Shaping an antibody Fv against a putative anti-sigma B factor antagonist

A methionine on a helix, touched by several side chains of the antibody's CDR-H3 loop, is the landmark of this site. It belongs to the target, a putative anti-sigma B factor antagonist from Pseudoalteromonas. All structures here are computed, and every effect comes from a model's assessment of the interface, not from measurement.

Target: MTQLNFEQGAPDEFVLSGELSHETVAAIEFSKKFKLNDVNRIIFDLSAISRVDTAGLAWLIHTLSELQQQEIHLTLRNVPEQLQKLMQLVQVSQLFE

Starting design: VH: QVQLVQSGAEVKKPGSSVKVSCKASGGSFSFNEFSWVRQAPGQGLEWMGWIDSKDGKTNYAQKFQGRVIITADESSNTAYMELNSLKSEDTAVYYCAKVVPLIKFSGNDIDLDYILIWGQGTMVTVSS VL: DIVLTQTPLSLPVSLGDQASISCRSSQSLLDRNGNNNLHWYLQKPGQSPKLLIYKASNRLSGVPDRFSGSGSGTDFTLKISRVEAEDLGVYFCSQDRIKGPYTFGAGTKLELK

Predicted starting complex, target first:
């Protein structure tokens, strides 16, 4: 089954598993799904993510925007190579000529 | 690169209104926030307000409350700033600005931050 | 509103000089993540502001290493180790510690003697 699952370890740590894709992210708003009181930073551990596409990337950026409004920093840990490459392309396309 | 392209310069009479557009293009993944900032000739920068283009929520600087209307069209990624009841002291360059992500890489980890990018500015001259 | 006070307002230099610009905030810009929400821009005549330093000390990619930012809380400094002709213009500090209103310093004009 194509899914995206969140397993919360510590109050600020979430292990994400499954897919970050157009098939999994459309109905998910992270900040509404989890109570984030008293945290300054959220860690997403992506070691169990099997597939990432541009919709998954867009979801991460939207989630960053929501967390930033609450003064919560987002760190991605163990980022799959696919996502690293997509984010490098986004940064180059946004900031450099 | 993300670019903010604003509408062209305008000359207006006192008591009239002006509406400036700001279209974001390039770059695929930016935040929904647009801000408007103006700069009178020889003066500093003055924040006017912002809008979240997805839900339409706005926040206006107290000085402009009641005279400024900021709107957005999410489908065209365009924000608008309308300033009513223009006076000669409203003569300024009007800038839009947009929050974009700043991606910081460290080994297999990524920290996500943000910065503000600016449009080219729109000169609005209010004269009788 | 958070007031940002820049000094000096005018800074005449010769090329090759070191330049130092101060920005003082009426309230602490330090957030709960330990970041100072103070940013430095350069505006050249007829141009929009261009970001140089974000969160007090982080140089944006592509900004020469002769630019450095320092400070915390309420007192911040921008330094240029060796001024070049392309560095001339007006420098602004800005804050976004409080979202709405964002506020700006009055500017420091870096100009030739």
């Amino acid at each position: 089954m194509t899914q995206l699952n969140f397993e919360q370890g510590a109050p600020d740590e979430f292990v994400l598993s499954g897919e970050l894709s157009h098939e999994t992210v459309a109905a998910i708003e992270f900040s509404k799904k989890f109570k984030l009181n008293d945290v300054n930073r959220i860690i997403f551990d992506l070691s169990a993510i099997s597939r990432v596409d541009t919709a998954g990337l867009a979801w991460l950026i939207h989630t960053l925007s929501e967390l930033q409004q609450q003064e919560i920093h987002l760190t991605l840990r163990n980022v799959p190579e696919q996502l690293q490459k997509l984010m490098q392309l986004v940064q180059v396309s946004q900031l450099f000529e | 690169q993300v670019q903010l392209v604003q509408s062209g310069a305008e000359v207006k009479k006192p008591g009239s209104s002006v509406k400036v557009s700001c279209k974001a293009s390039g770059g695929s993944f930016s935040f929904n926030e647009f801000s408007w900032v103006r700069q009178a000739p020889g003066q500093g920068l003055e924040w006017m307000g912002w809008i979240d283009s997805k839900d339409g929520k706005t926040n206006y600087a107290q000085k402009f409350q009641g005279r400024v209307i900021i709107t957005a069209d999410e489908s065209s990624n365009t924000a608008y700033m309308e300033l009513n009841s223009l006076k000669s002291e409203d003569t300024a360059v009007y800038y839009c600005a947009k929050v974009v992500p700043l991606i910081k890489f460290s080994g297999n980890d990524i920290d996500l931050d943000y910065i503000l990018i600016w449009g080219q500015g729109t000169m609005v001259t209010v004269s009788s | 509103d958070i007031v940002l006070t820049q000094t000096p307002l005018s800074l005449p230099v010769s090329l090759g000089d070191q330049a130092s610009i101060s920005c003082r905030s009426s309230q602490s810009l330090l957030d709960r993540n330990g970041n100072n929400n103070l940013h430095w821009y350069l505006q050249k005549p007829g141009q929009s502001p261009k970001l140089l330093i974000y969160k007090a000390s982080n140089r944006l990619s592509g900004v020469p290493d002769r630019f450095s930012g320092s400070g915390s809380g309420t007192d911040f400094t921008l330094k240029i180790s060796r001024v070049e002709a392309e560095d001339l213009g007006v420098y602004f500090c800005s804050q976004d510690r409080i979202k709405g209103p964002y506020t700006f310093g009055a500017g420091t004009k870096l100009e030739l003697k």

Binder residues carry H: (heavy chain) or L: (light chain), target residues have no prefix, and numbering is sequential along each chain. Initially, CDR-H3 covers that methionine, Met87, and pairs backbone to backbone with the strand containing Leu74 and Leu76. CDR-H1 lies against Ile61, and CDR-L1 reaches the loops around Asn40 and Glu71. Each variant is built on the best design so far and compared with it.

1. Change: H:I103A + H:F105L + H:I110S. Predicted effect on the binder's hold on the target: far looser. All three original side chains touch Met87, and H:Ile110 also meets Leu76 and Val79. The model cannot place this variant reliably, so its contacts are unknown. Shrinking this much nonpolar surface together plausibly leaves the patch poorly covered.

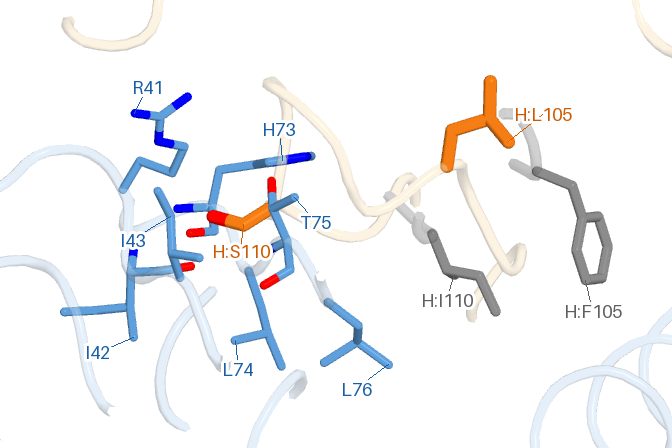
H:I110S and H:F105L, overlaid on the earlier pose near His73 through Leu76, with old side chains gray, new ones orange and target residues blue. Dashes in these pictures mark polar contacts in a single prediction; a bond that most other predictions lack is treated as absent in the text.

2. For the H:S30T + H:G107N variant, predicted binding persists essentially unchanged. Threonine in CDR-H1 only grazes Gln94, as serine does, while asparagine in CDR-H3 gives up glycine's faint touch on Gln84. H:Asn108 loses hydrogen bonds to Val79 and Gln84, but H:Asp109 gains a salt bridge with Arg77, which may compensate. The starting design stays.

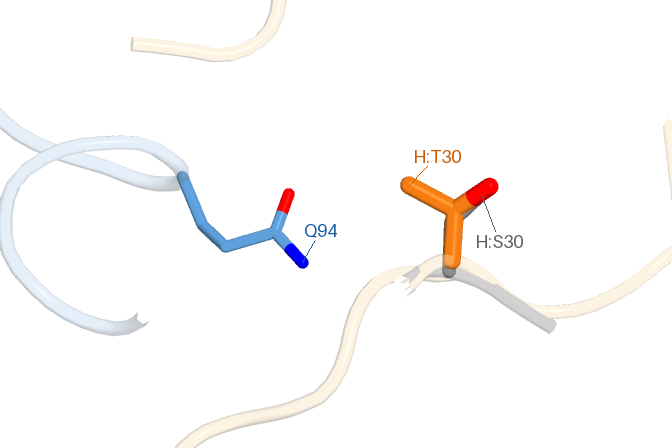
H:S30T beside Gln94.

3. Assuming the binder acquires H:F29I + H:F105I + H:G107I, the complex is expected to be less stable. H:Ile29 keeps the phenylalanine's contacts with Leu57, Ala58, Ile61 and Val90. H:Ile105 retains Met87 but loses Gln88, and H:Ile107 finds no lasting partner. Smaller side chains may cover the helices less fully than rings do, though no replacement is isolated.

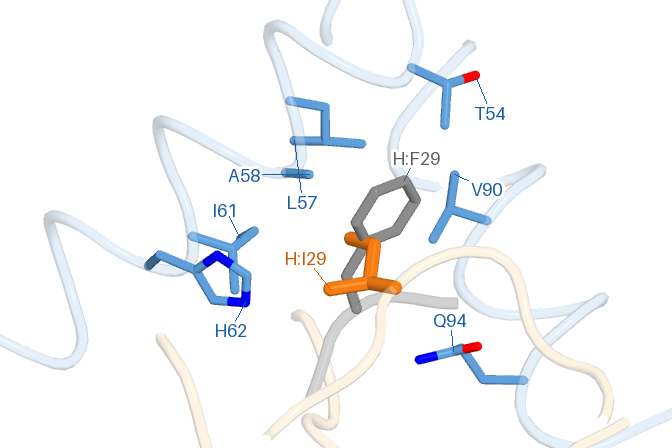
H:F29I among Leu57, Ala58, Ile61 and Val90.

4. Benchmarked against the best design so far, H:G27I + H:F31N + H:I103Y ranks about equally for predicted binding. H:Asn31 gives up the ring's packing against Ile61, Leu64 and Ser65. Meanwhile H:Ile27 reaches Val90, and H:Tyr103 adds packing on Gln91 while keeping Met87 and Val90. Gains and losses may cancel, and nothing is carried forward.

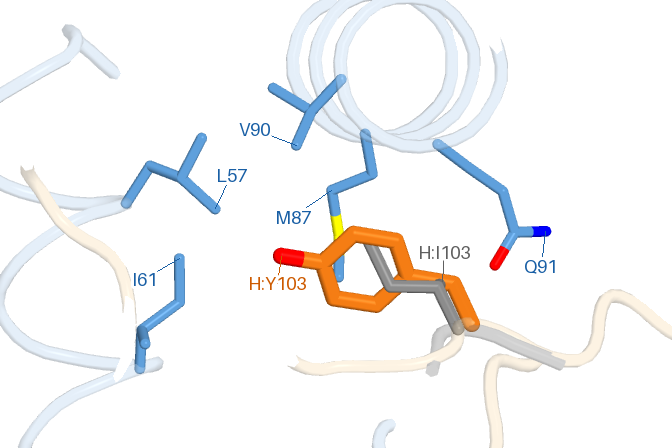
H:I103Y near Met87, Val90 and Gln91.

5. The H:D109Y + L:S61W variant is predicted to leave the binder less able to bind. Tyrosine lies against Thr75 and Arg77 but lacks aspartate's hydrogen bond to the Asn78 backbone, and neighbouring H:Asn108 loses its bonds to Val79 and Gln84. Tryptophan in CDR-L2 turns a marginal contact with Phe96 into packing, yet the added aromatic surface brings no net benefit.

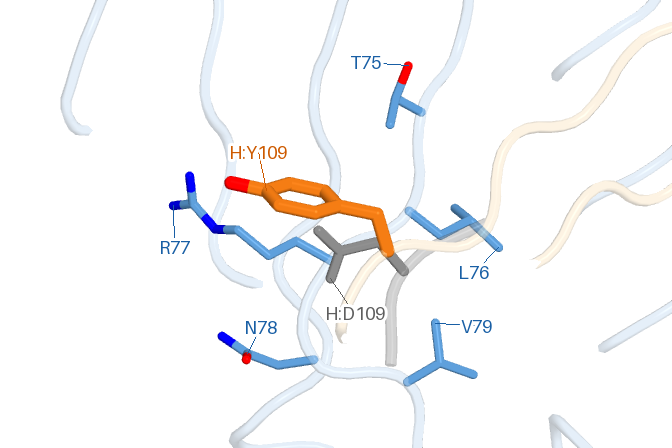
H:D109Y beside Thr75, Arg77 and Asn78.

6. Change: H:G107L + H:D111W + L:S61D. Modelled effect on the hold: neither appreciably tighter nor looser. H:Trp111 trades a hydrogen bond to Thr75 for packing on His73, while H:Leu107 and L:Asp61 make no consistent contact. This face of the strand seems to tolerate a bulky neighbour. The starting design remains the reference.

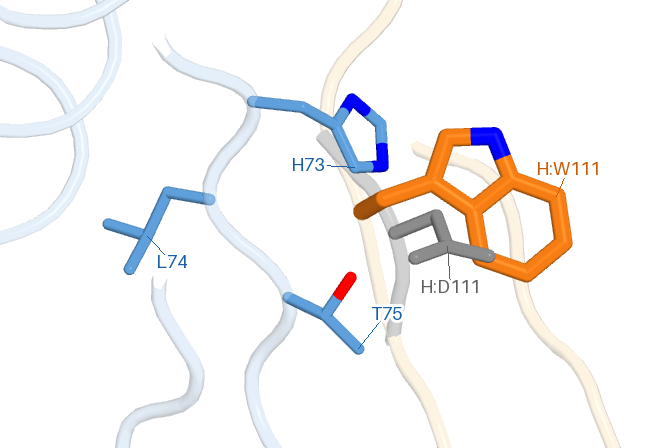
H:D111W beside His73 and Thr75.

7. For H:I110H + H:L112V + L:R32K, the model suggests that binding deteriorates. Histidine keeps the backbone bond to Leu76 but no longer packs against it. The shorter valine retains Leu64 while losing Leu74 and Leu76, including the backbone pairing with Leu74. Lysine loses arginine's salt bridge to Glu71 and its hydrogen bonds to the target's loops. Any of these losses could contribute.

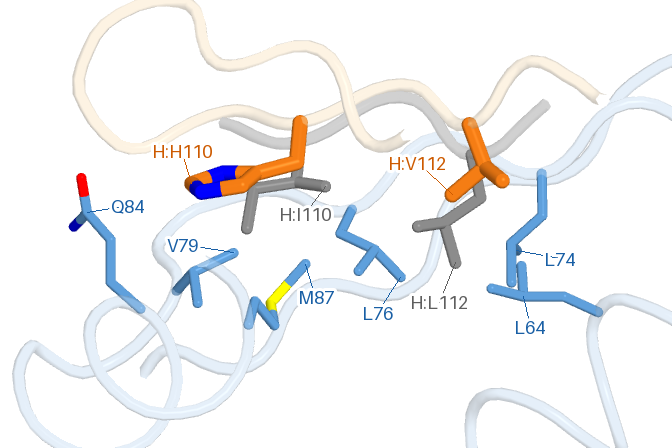
H:I110H and H:L112V among Leu64, Leu74, Leu76 and Met87.

8. With H:D113I + L:N33H, the complex is predicted to be less stable. H:113 stays peripheral with either side chain. L:His33 reaches Arg41 and His73 but drops asparagine's hydrogen bond to the Glu71 backbone, while L:Arg32 loses bonds to Val39 and Asn40. The ring may disturb the fit of CDR-L1.

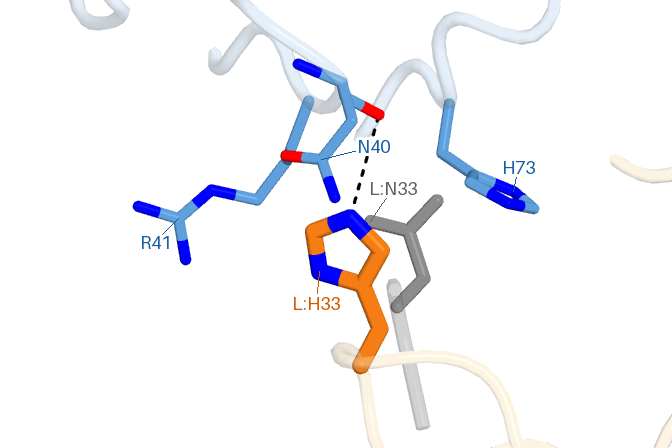
L:N33H near Asn40, Arg41 and His73, with the old binder overlaid on the new pose.

9. Against the best design so far, L:D31S ranks higher for predicted binding. Aspartate hardly meets Glu71, whereas serine packs against it. L:Arg32 gains a backbone hydrogen bond to Glu71, L:Asn33 settles against the same residue, and L:Ile98 reaches Gln69, although some contact with Asn40 goes. Removing a negative charge beside a glutamate probably relieves repulsion. This replacement is carried forward.

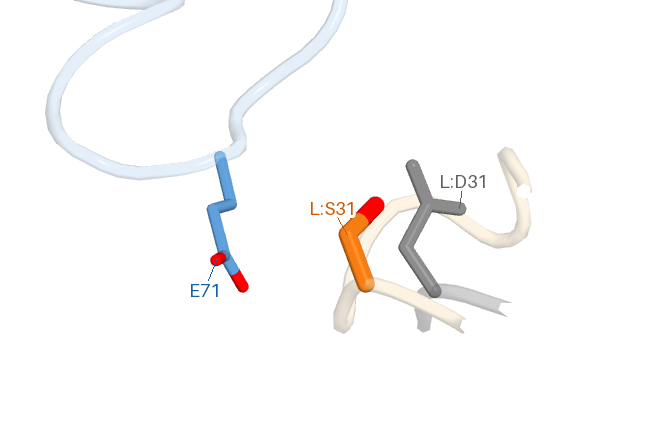
L:D31S beside Glu71.

10. The L:R32N variant is expected to be less able to bind. Arginine hydrogen-bonds to the backbone of Leu36, Val39 and Gln70 and packs on Glu71. Asparagine contacts only Asn40, and its neighbours L:Ser31 and L:Asn33 lose their packing on Glu71. This single replacement suggests that arginine's reach and hydrogen-bond donors secure the loop.

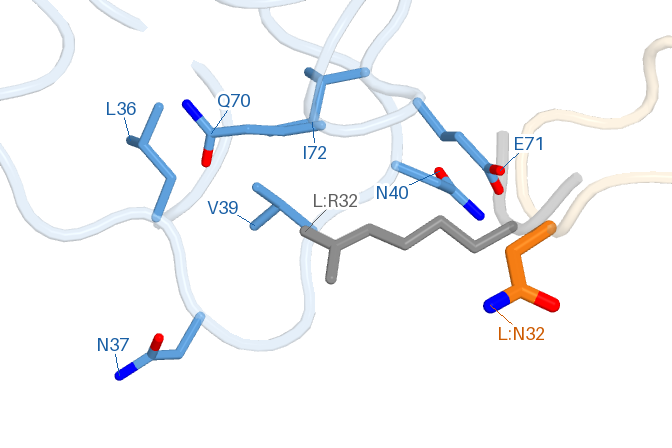
L:R32N among Leu36, Val39, Asn40, Gln70 and Glu71.

11. Change: H:N108F + H:D111L. Computed effect on the hold: much looser. Phenylalanine only skims the target, losing asparagine's backbone pairing with Asn78 and Val79 and its hydrogen bond to Gln84. Leucine replaces hydrogen bonds to His73 and Thr75 with packing. Since variant 6 tolerates a nonpolar H:111, H:108 is the likelier cause, though it is not tested alone.

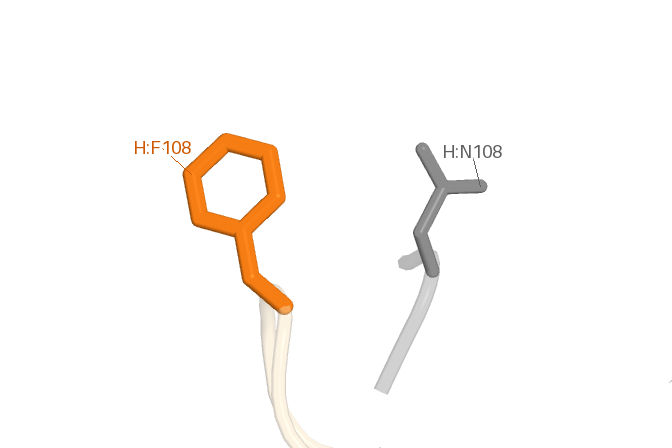
H:N108F, with the old binder overlaid on the new pose and no target residue close enough to draw.

12. For H:D109P + H:D111E, predicted binding improves. The longer glutamate keeps the hydrogen bonds to His73 and Thr75 and also packs against both, plausibly a better fit across the strand. Proline exchanges contacts with Arg77 and Asn78 for packing on Thr75, and H:Asn108 swaps its backbone pairing for other hydrogen bonds to Asn78. Both replacements are carried forward, with the credit unresolved.

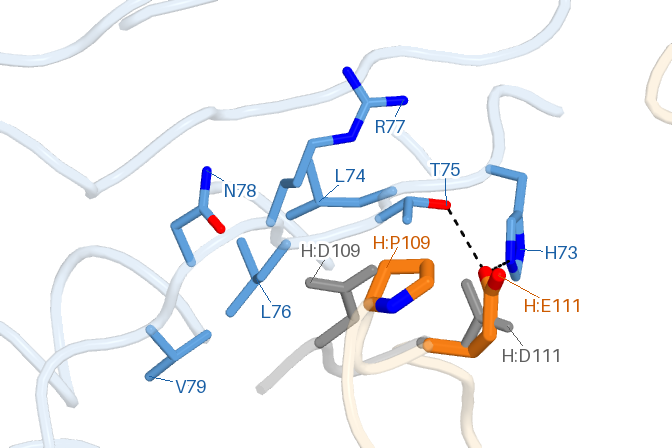
H:D109P and H:D111E along His73 through Val79.

13. If the binder acquires L:N35R, the modelled complex becomes less stable. Arginine in CDR-L1 packs on His73, which asparagine merely brushes. However, H:Glu111 loses its hydrogen bond to Thr75, and L:Ser31 trades packing on Glu71 for a hydrogen bond. The long side chain may interfere with H:Glu111, which also uses His73.

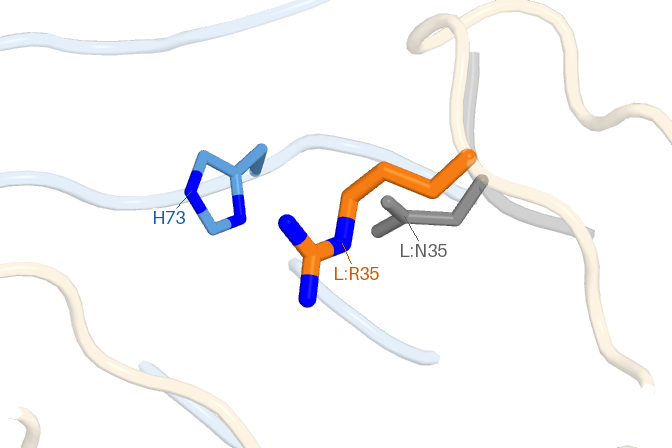
L:N35R beside His73.

14. Compared with the best design so far, H:P109D + H:I110V + L:R32S ranks lower for predicted binding. Aspartate recovers its contacts with Arg77 and Asn78, and valine still covers Val79 and Met87. Serine keeps only a backbone bond to Asn40, losing arginine's hold on Leu36, Asn37, Val39 and Glu71. Variant 10 makes that loss the leading suspect.

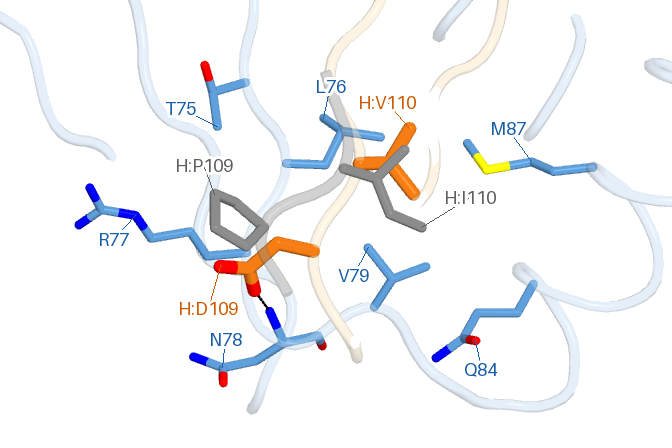
H:P109D and H:I110V near Leu76, Arg77, Asn78 and Met87.

15. The H:I103F + H:P109D + L:K99Y variant is predicted to be better able to bind. Isoleucine here packs only on Met87, whereas phenylalanine also spans Ile61, Val90 and Gln91, keeping the backbone bond to Gln91. Aspartate again meets Arg77 and Asn78, and the backbone pairing of H:Asn108 returns. Tyrosine in CDR-L3 keeps lysine's packing on Gln69 without its hydrogen bond. Broader nonpolar coverage is a plausible explanation, but all three replacements are adopted together.

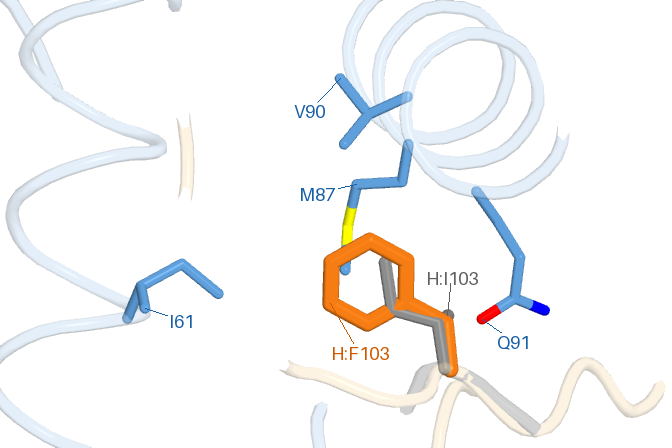
H:I103F among Ile61, Met87, Val90 and Gln91.

That variant is the best design overall, with a confidently modelled interface and far better predicted binding than the start. It carries H:I103F + H:D111E + L:D31S + L:K99Y, with H:109 back to aspartate.

Final design: VH: QVQLVQSGAEVKKPGSSVKVSCKASGGSFSFNEFSWVRQAPGQGLEWMGWIDSKDGKTNYAQKFQGRVIITADESSNTAYMELNSLKSEDTAVYYCAKVVPLFKFSGNDIELDYILIWGQGTMVTVSS VL: DIVLTQTPLSLPVSLGDQASISCRSSQSLLSRNGNNNLHWYLQKPGQSPKLLIYKASNRLSGVPDRFSGSGSGTDFTLKISRVEAEDLGVYFCSQDRIYGPYTFGAGTKLELK

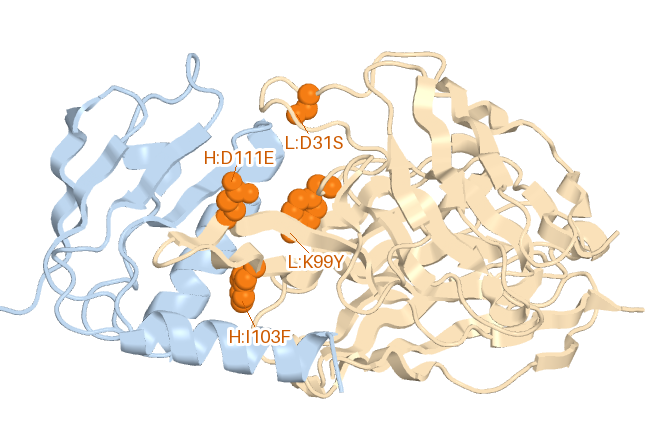
The final complex, with the target pale blue, the binder pale orange and side chains that differ from the start as orange spheres.

For this target, the predictions favor large nonpolar side chains over Ile61, Met87 and Val90, supplied by phenylalanines at H:29, H:31, H:103 and H:105. They favor CDR-H3 paired with the target's strand, with aliphatic H:Ile110 and H:Leu112 against its nonpolar residues. Polar partners suit the rest of that edge: asparagine at H:108, glutamate at H:111 facing His73 and Thr75, and aspartate or proline at H:109. Most of these preferences rest on combined replacements.

The clearest single-residue evidence comes from CDR-L1, where the predictions favor arginine at L:32 and a small neutral residue at L:31, and disfavor arginine at L:35. They argue against placing an acid beside Glu71, shrinking the side chains around Met87 together, or making H:108 and H:111 both nonpolar.